Scientist: The target is an Actinomycetota protein containing a bacterial bifunctional deaminase-reductase C-terminal domain: MSRYLINMETDLDSLLETYISDIRPEVSGAPWVMLNMISSKNGLATLNGTSGALGGPADKALFRTLRGLADVILVAAETVRTENYSVPVISDRTSQIRASQNRSELPKIAVVTNSLNLNPESTLFSSRDYHPAILTSKTGLNVGAPSLFKNIEIFQIGESFVDLKEAIPALADTYGPVILVEGGPNLNQQLADLDLFDELCITISPRHSSDPQSKAVTTAESYQTGKISLDRELMVGDFAFQRFLRKRSC

The starting binder is a nanobody, numbered sequentially along its chain: EVQLVESGGGLVQPGGSLRLSCAASGRTISDFHMAWYRQAPGKGRELVAGISPDGSTSYADSVKGRFTISRDNAKNTLYLQMNSLRPEDTAVYYCVAYPYEPRTRRIIINDEESYWGQGTLVTVSS

The two are predicted to dock like this:
């Protein structure tokens, strides 16, 4: 572990290339699961009702870069609705990397839902050339109307709730081994409780949130039971970019 | 490739029952997520019921408690038992097979890769 990369001031290009160069191994067929989050200075997940209000140029550029590194974007249905998800945008740099590696043009968004309470006419689900996946349970398939979604893939995994322990390998087998989780807080907490993550990318915004509807970000303390360590902290302006890694048993 | 042929449609009075059959040939229906759709005059196709290879079933709200989807893998046949029929159930009923990946339990809903029968007409009228 390099101690020189804690509280280190850097620029945008160096920030992005550092995250691109990080090694994300596929060990014994196990996928790499990374979570990306932004927090206010006072530890909250939203400002003015969205996480986007906390961000800045460097955070947004890193967001698109992490997306471009992923094979799958795993996200809860509530987050898809509140953040108004559309066809994913990735950085030009990672688009070139994907092409050089003969990978799909874009990562596959997989939406976790137990109800299929999603709008089939939304830009995400009605795009002609981009087709997300739905990850649901038997209960979700029983109460939903999957045929209203054109050209989708549905993973039915779990009875009353999505079984993430089985679902993550299924997504990786289908789309590739690098999974980026974009929240929300409840999905992040489930992954933390199940020890189903490898990397946690946290941006600390200099902004203070007084949003009364904001939930606490799932913090490193929530993940820590002696199982994660700070790998790196980089500073771009007043923003901190922390990378935590789960300790693996040898 | 799979071919699907529906039968069992006809005229029935309100409150009556019908059983639709969908005979498959070419491949076994146990390989597919099977479904029944219906299309009333002047309306789009709507899902009625579905059944996956693992036996998981689903139903539209409008038919829950009245219709039962089932299959007989030995006969390679899908069924729809329709009870307590209403005039609103009048439609052409279609059998459909969607590709299914059993390892990942993935259902592929894609018009280009699905197989459809020609349909059977159900008329509910006094």
């Amino acid at each position: 572990m390099s101690r020189y990369l804690i509280n280190m001031e850097t620029d945008l290009d160096s920030l992005l290339e550092t995250y691109i160069s990080d090694i994300r191994p596929e060990v014994s067929g196990a996928p790499w699961v990374m979570l990306n989050m932004i927090s206010s200075k006072n530890g909250l997940a939203t400002l003015n009702g969205t996480s986007g209000a906390l961000g800045g140029p460097a955070d947004k550029a890193l967001f698109r870069t992490l997306r471009g590194l992923a094979d799958v974007i795993l996200v809860a249905a509530e987050t898809v609705r509140t953040e108004n998800y559309s066809v994913p945008v990735i950085s030009d740099r990672t688009s070139q990397i994907r092409a050089s590696q003969n990978r799909s043009e874009l990562p596959k968004i997989a939406v976790v839902t137990n109800s299929l309470n999603l709008n089939p006419e939304s830009t995400l689900f009605s795009s002609r050339d981009y087709h997300p996946a739905i990850l649901t349970s038997k209960t979700g398939l029983n109460v939903g109307a999957p045929s209203l979604f054109k050209n989708i893939e549905i993973f039915q995994i779990g009875e009353s709730f999505v079984d993430l322990k089985e679902a993550i390998p299924a997504l990786a087998d289908t789309y590739g081994p690098v999974i980026l989780v974009e929240g929300g807080p409840n999905l992040n907490q489930q992954l933390a409780d199940l020890d189903l993550f490898d990397e946690l990318c946290i941006t600390i915004s200099p902004r203070h949130s007084s949003d009364p509807q904001s939930k606490a970000v799932t913090t490193a303390e929530s993940y820590q039971t002696g199982k994660i360590s700070l790998d790196r902290e980089l500073m771009v302006g007043d923003f901190a970019f922390q990378r935590f890694l789960r300790k693996r048993s040898c | 490739e799979v071919q699907l042929v529906e039968s069992g449609g006809g005229l029935v009075q309100p409150g009556g029952s019908l059983r639709l059959s969908c005979a498959a040939s070419g491949r076994t229906i146990s390989d597919f997520h099977m479904a029944w759709y219906r299309q009333a005059p002047g309306k789009g196709r709507e899902l009625v019921a579905g059944i996956s290879p693992d036996g998981s079933t689903s139903y539209a709200d409008s038919v829950k408690g009245r219709f039962t989807i089932s299959r007989d893998n030995a006969k390679n046949t899908l069924y729809l038992q329709m009870n307590s029929l209403r005039p609103e159930d009048t439609a052409v009923y279609y059998c459909v097979a969607y590709p299914y990946e059993p390892r990942t339990r993935r259902i592929i809903i894609n018009d280009e890769e699905s197989y459809w029968g020609q349909g059977t007409l159900v008329t509910v009228s006094s």

How does it sit?

Colleague: All structures and binding outcomes here are computed predictions, not measurements. The binder's CDR3 runs along a target strand, with Arg105, Ile107 and Ile109 making backbone hydrogen bonds. Binder Arg103 and Arg106 form salt bridges with target Asp173 and Glu153. In CDR2, Ser56 rests against target Lys138, while framework Tyr37 and Leu47 meet target Ser147 and Pro146.

Scientist: Could Thr57→Gln/Ile107→Met boost affinity?

Colleague: No, it is predicted to reduce binding. Neither Thr57 nor Gln57 holds a lasting contact. Met107 keeps the backbone bond to target Ile154 and adds packing against it and Leu141, so the contacts don't explain the decline. The start remains the working design.

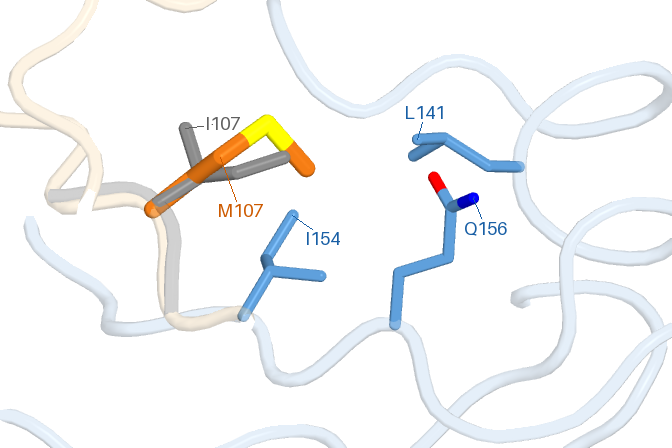
Ile107→Met is shown near target Leu141, Ile154 and Gln156, with the old side chain gray, the new orange and the target's residues blue. In every panel, a dashed line is a polar contact in that particular model; the text goes by what most predictions agree on, which may be fewer bonds.

Scientist: Is binding preserved with Asp111→His?

Colleague: No, predicted binding falls, and the mutation is dropped. In CDR3, Asp111 grazes target Asn151, whereas histidine lies against target Lys150. Binder Leu47 also loses target Pro146, which may contribute, as may removing a negative charge near a lysine.

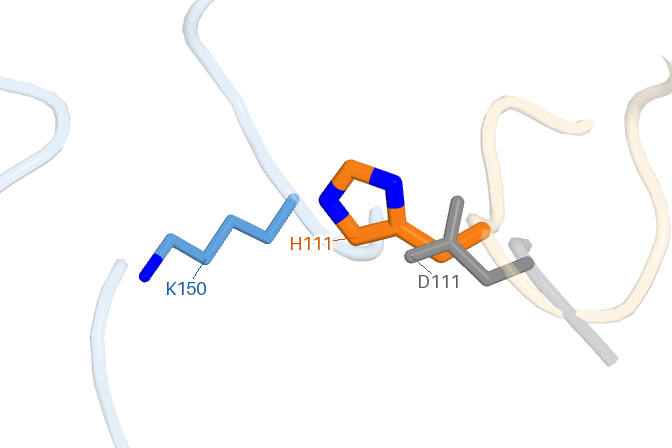
Asp111→His is shown beside target Lys150.

Scientist: What happens with Arg103→Asn?

Colleague: Computed binding decreases, so Arg103 stays. The short, neutral asparagine cannot replace its salt bridge to target Asp173, a likely cause, though Leu47 again loses target Pro146.

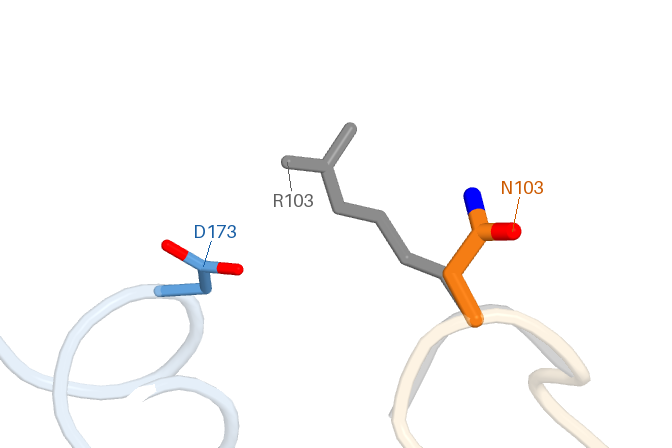
Arg103→Asn is shown with target Asp173.

Scientist: True or false: Ser56→Asp/Thr104→Val/Arg105→Lys weakens binding.

Colleague: False, predicted binding strengthens, and this becomes the working design. Asp56 turns simple contact with target Lys138 into a salt bridge, despite the like-charged target Glu159 nearby. Val104 covers target Phe155 and Ala170 as threonine does. Lys105 retains the contacts with target Gln156 and Ile157 and adds a salt bridge to Glu166. The new charge pairs plausibly help, but this step isolates neither.

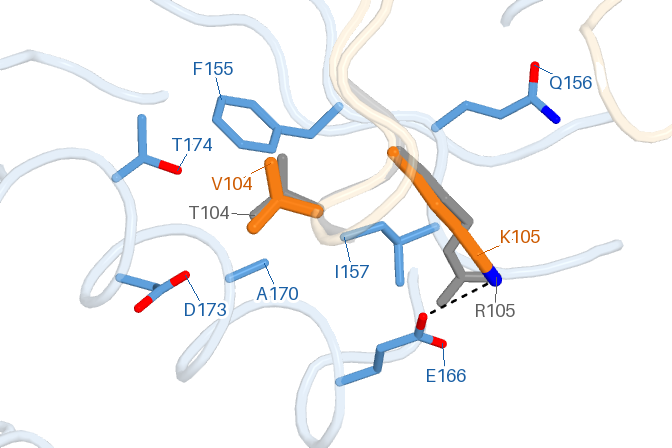
Arg105→Lys and Thr104→Val are shown with target Phe155, Gln156, Ile157, Glu166 and Ala170.

Scientist: Would Arg106→Asn/Asn110→Ala hold the target more firmly?

Colleague: No, far less firmly in the prediction, so both are discarded. Arg106 lies against target Phe155 and Thr174 and pairs with Glu153, while Asn110 only brushes target Lys150 and Asn151. The variant cannot be placed reliably, but losing the arginine seems the likelier cause.

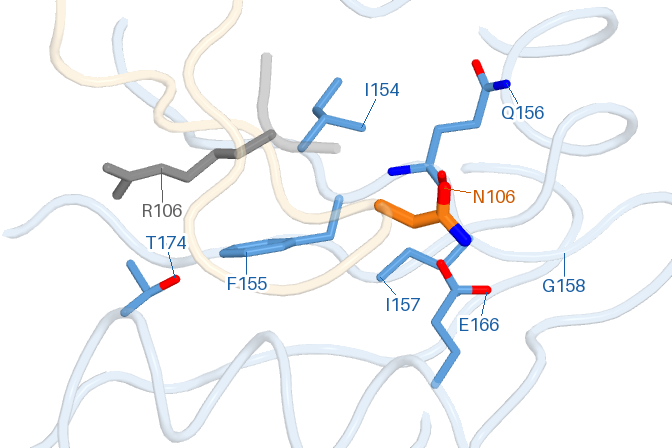
Arg106→Asn is overlaid on the earlier design's pose, near target Phe155, Gln156 and Thr174.

Scientist: Could Ser58→Asn boost affinity?

Colleague: Yes, it is expected to, and it carries forward. This CDR2 serine skims target Asn142, and the longer asparagine also just reaches Lys138 and Leu141. Such light contacts don't clearly explain the gain.

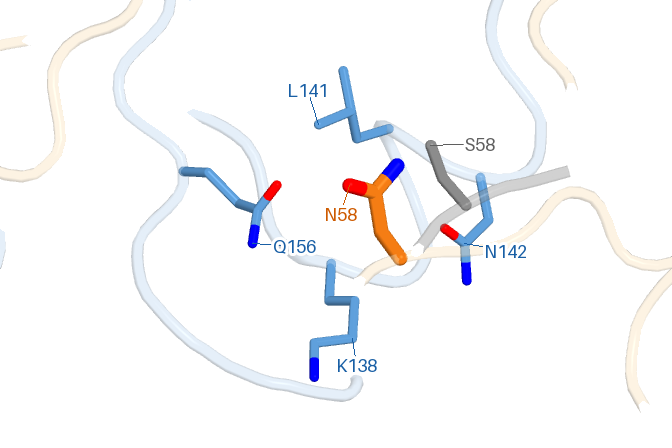
Ser58→Asn is shown with target Lys138, Leu141, Asn142 and Gln156.

Scientist: Is binding preserved with Thr57→Asp/Tyr59→Gln/Lys105→Trp/Ile107→Met?

Colleague: No, modelled binding drops sharply, and none is kept. In the working design, the backbones of Thr57 and Tyr59 hydrogen-bond to target Lys138 and Asn142, and that of Ile107 to target Ile154. Tryptophan cannot reproduce Lys105's salt bridge to target Glu166, but with several mutations and no trustworthy structure, the cause stays open.

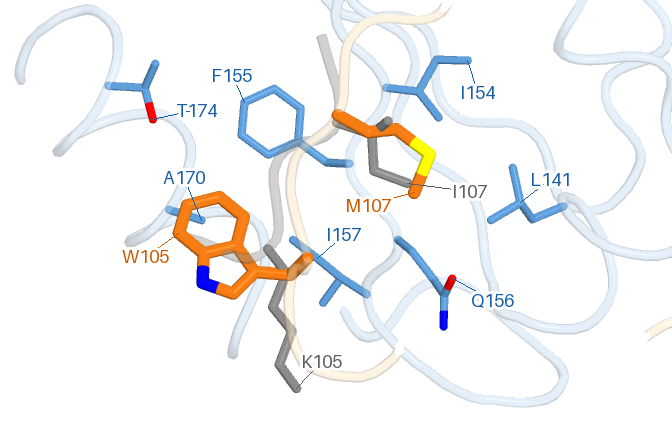
Lys105→Trp and Ile107→Met are shown with target Leu141, Ile154, Phe155 and Ile157.

Scientist: What does Ser52→Lys/Glu113→Thr do?

Colleague: Predicted binding increases, and both join the working design. In CDR2, Ser52 has no stable partner, whereas the longer lysine hydrogen-bonds to target Gln156. Position 113 in CDR3 stays unengaged. Binder Asn58 also settles against target Lys138, and Asn110 bonds to target Asn151. Lysine's reach may help, though this step doesn't separate the mutations.

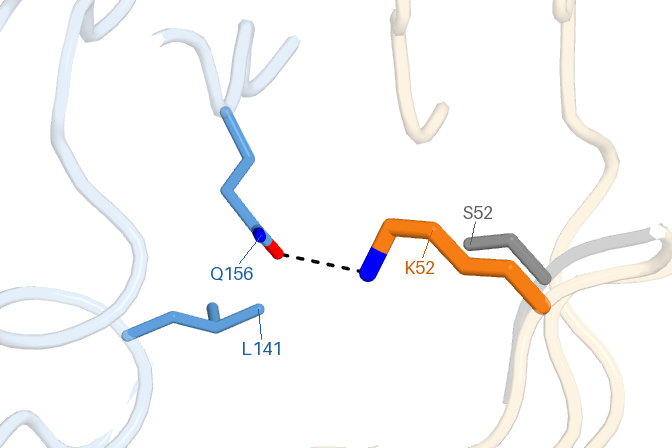
Ser52→Lys is shown with target Leu141 and Gln156.

Scientist: True or false: Asp56→Asn/Asn58→Ala/Lys105→Phe/Arg106→Leu weakens binding.

Colleague: True, it is computed to be much weaker, and the set is rejected. It removes the charges that pair with target Lys138, Glu166 and Glu153, plus the Asn58 amide that bonds to target Asn142. The variant's placement is uncertain, so blaming those combined losses is an inference.

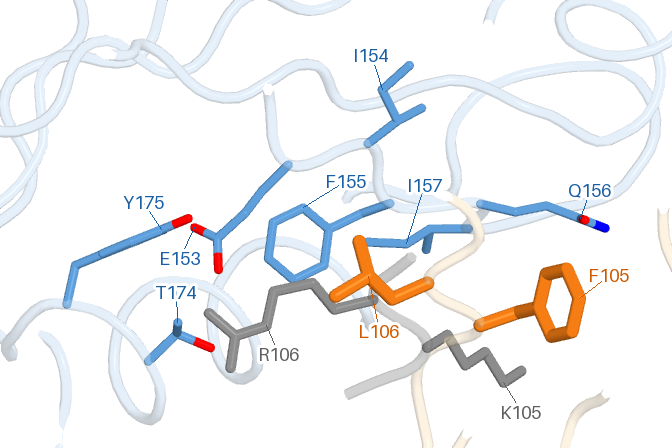
Arg106→Leu and Lys105→Phe are shown with target Glu153, Phe155, Ile157 and Thr174.

Scientist: Would Asp56→Glu/Asn58→Ser/Tyr59→Lys/Ile107→Asp give a firmer hold?

Colleague: No, the predicted hold is far weaker, so the working design stands. No dependable arrangement emerges. The CDR2 mutations may disturb bonds to target Lys138 and Asn142, while Asp107 would bring a charge beside the hydrophobic target Leu141 and Ile154.

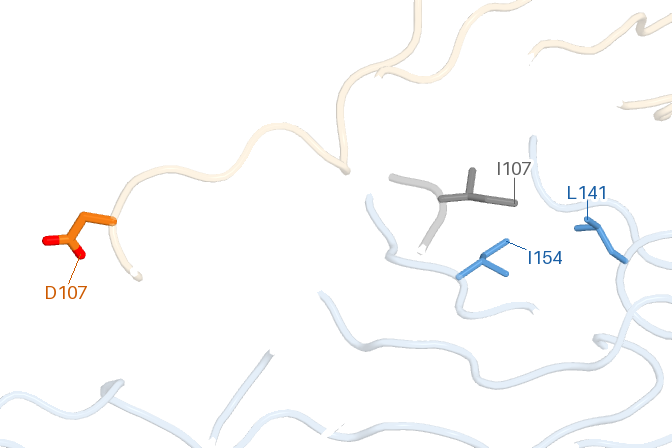
Ile107→Asp is overlaid on the earlier design's pose, beside target Leu141 and Ile154.

Scientist: Could Thr28→Ser boost affinity?

Colleague: No, binding is expected to stay about level, and Thr28 remains. Neither side chain at this CDR1 position steadily engages the target, which fits that result.

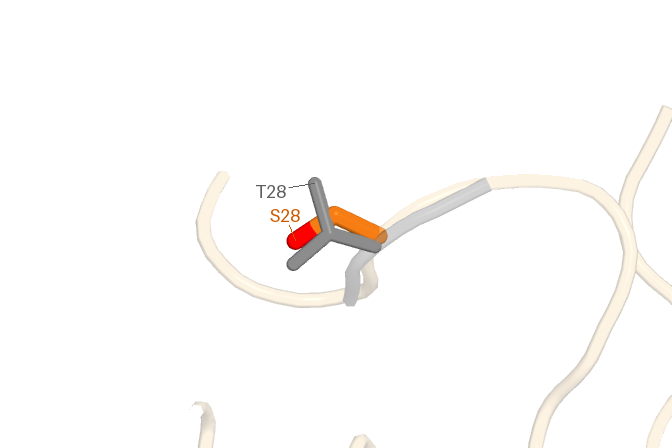
Thr28→Ser is shown with no target residue close enough to draw.

Scientist: Is binding preserved with Thr57→Asp alone?

Colleague: Yes, essentially preserved in the prediction, though the mutation isn't adopted. Both residues bond to target Lys138 through their backbone, so the side chain probably matters little to that contact.

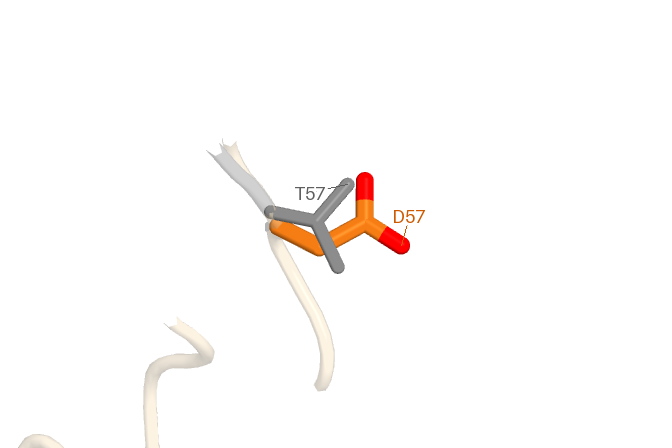
Thr57→Asp is shown without target residues, none being near enough to draw.

Scientist: What happens with Lys52→Leu?

Colleague: Modelled binding decreases, so Lys52 stays. Leucine's side chain cannot hydrogen-bond and merely grazes target Gln156. Binder Asn58, Tyr59 and Trp116 lose contacts with target Lys138, Asn142 and Ser147, respectively, and Asp56 sits near the like-charged target Glu159. The lysine may therefore steady the wider interface.

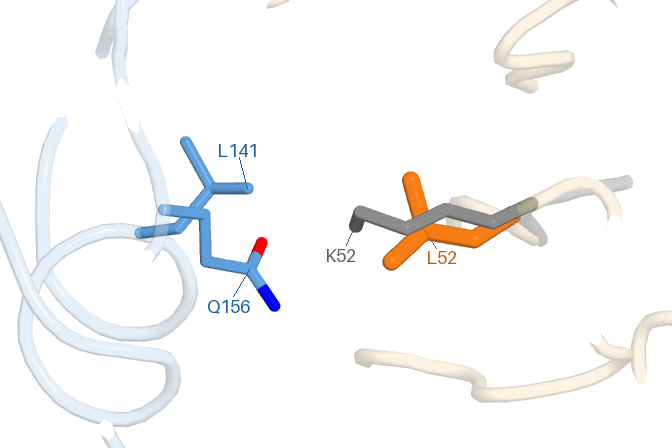
Lys52→Leu is shown with target Leu141 and Gln156.

Scientist: True or false: Asp31→Thr/His33→Phe/Ile108→Thr/Asn110→Ser weakens binding.

Colleague: False, predicted binding improves, and all are kept. In CDR1, position 31 stays free, while Phe33 brushes target Leu141, which histidine doesn't. In CDR3, Thr108 keeps a light touch on target Ile152 and adds one on Glu153; Ser110 gives up the hydrogen bond to target Asn151. Elsewhere, Leu47 gains target Leu141, Asn58 trades packing against target Lys138 for a bond to Gln156, and Ile109 loses target Ile154. No single mutation can take the credit.

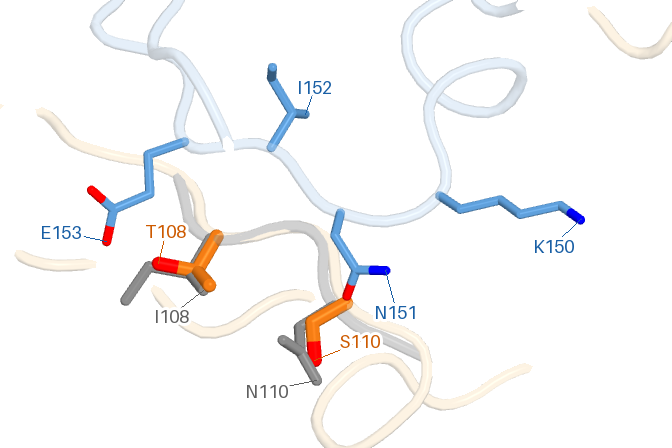
Asn110→Ser and Ile108→Thr are shown with target Lys150, Asn151, Ile152 and Glu153.

Scientist: Would Phe33→Thr/Asn58→Gln/Arg103→Lys/Thr108→Ser grip more firmly?

Colleague: No, the computed grip is much weaker, and they are set aside. Phe33 and Thr108 make only glancing contacts, but Asn58 bonds to target Asn142 and Gln156, and Arg103 pairs with target Asp173. Altered side-chain lengths might spoil those bonds, though the variant's structure is too uncertain to tell.

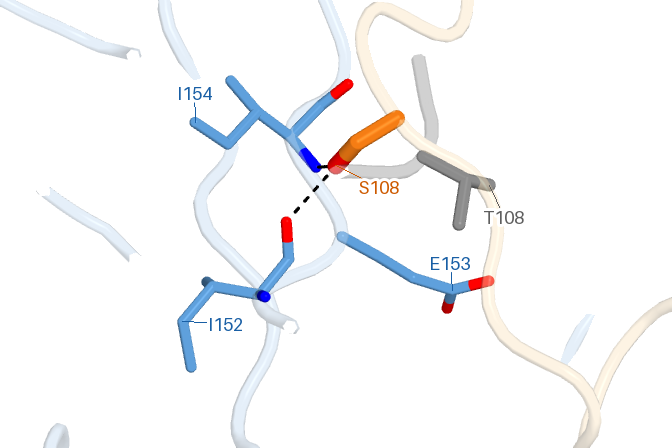
Thr108→Ser is shown with target Ile152, Glu153 and Ile154.

Scientist: Could Ile107→Lys boost affinity?

Colleague: No, it is predicted to reduce binding greatly, so Ile107 stays. The variant finds no convincing fit. A charge beside target Leu141 and Ile154 is probably costly and may disrupt the backbone pairing with Ile154. Methionine and aspartate here also accompany declines, although alongside other mutations.

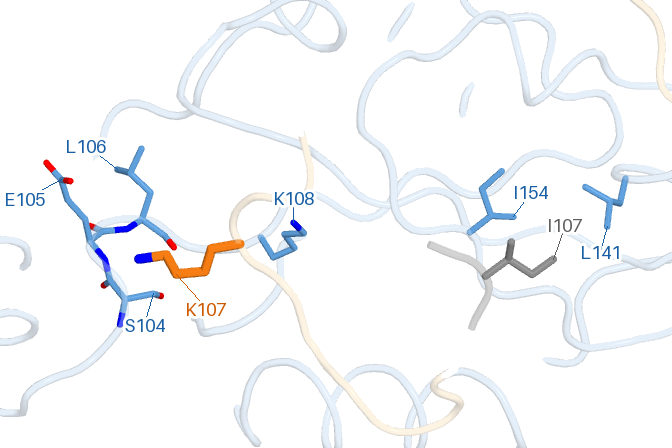
Ile107→Lys is overlaid on the earlier design's pose, near target Leu106, Lys108, Leu141 and Ile154.

Scientist: Which design comes out best overall?

Colleague: The one carrying Asp31→Thr/His33→Phe/Ser52→Lys/Ser56→Asp/Ser58→Asn/Thr104→Val/Arg105→Lys/Ile108→Thr/Asn110→Ser/Glu113→Thr. It is predicted to bind far better than the start, with a confidently modelled interface.

Its sequence is: EVQLVESGGGLVQPGGSLRLSCAASGRTISTFFMAWYRQAPGKGRELVAGIKPDGDTNYADSVKGRFTISRDNAKNTLYLQMNSLRPEDTAVYYCVAYPYEPRVKRITISDETSYWGQGTLVTVSS

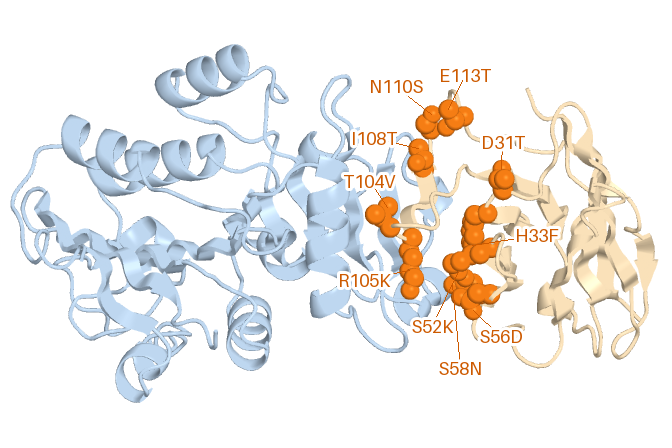
The whole final complex shows the target in pale blue and the binder in pale orange, with side chains that differ from the start as orange spheres.

Scientist: So what does this target want from a binder?

Colleague: The predictions favor a CDR3 whose backbone at 105, 107 and 109 pairs with target Gln156, Ile154 and Ile152. Long, positive side chains, Arg103, Lys105 and Arg106, meet target Asp173, Glu166 and Glu153. Between them, Val104 covers target Phe155 and Ala170, isoleucine suits 107, and Ile109 rests on target Pro146.

In CDR2, they favor polar partners: Lys52 for target Gln156, Asp56 for target Lys138, and Asn58 for target Asn142 and Gln156. Framework Tyr37, Leu47 and Trp116 supply aromatic and aliphatic packing. Positions 28 and 57 tolerate the single mutations tried.

They argue against a charge at 107, leucine at 52, and stripping CDR3 of its positive charges, although among those charges only Arg103 is tested alone.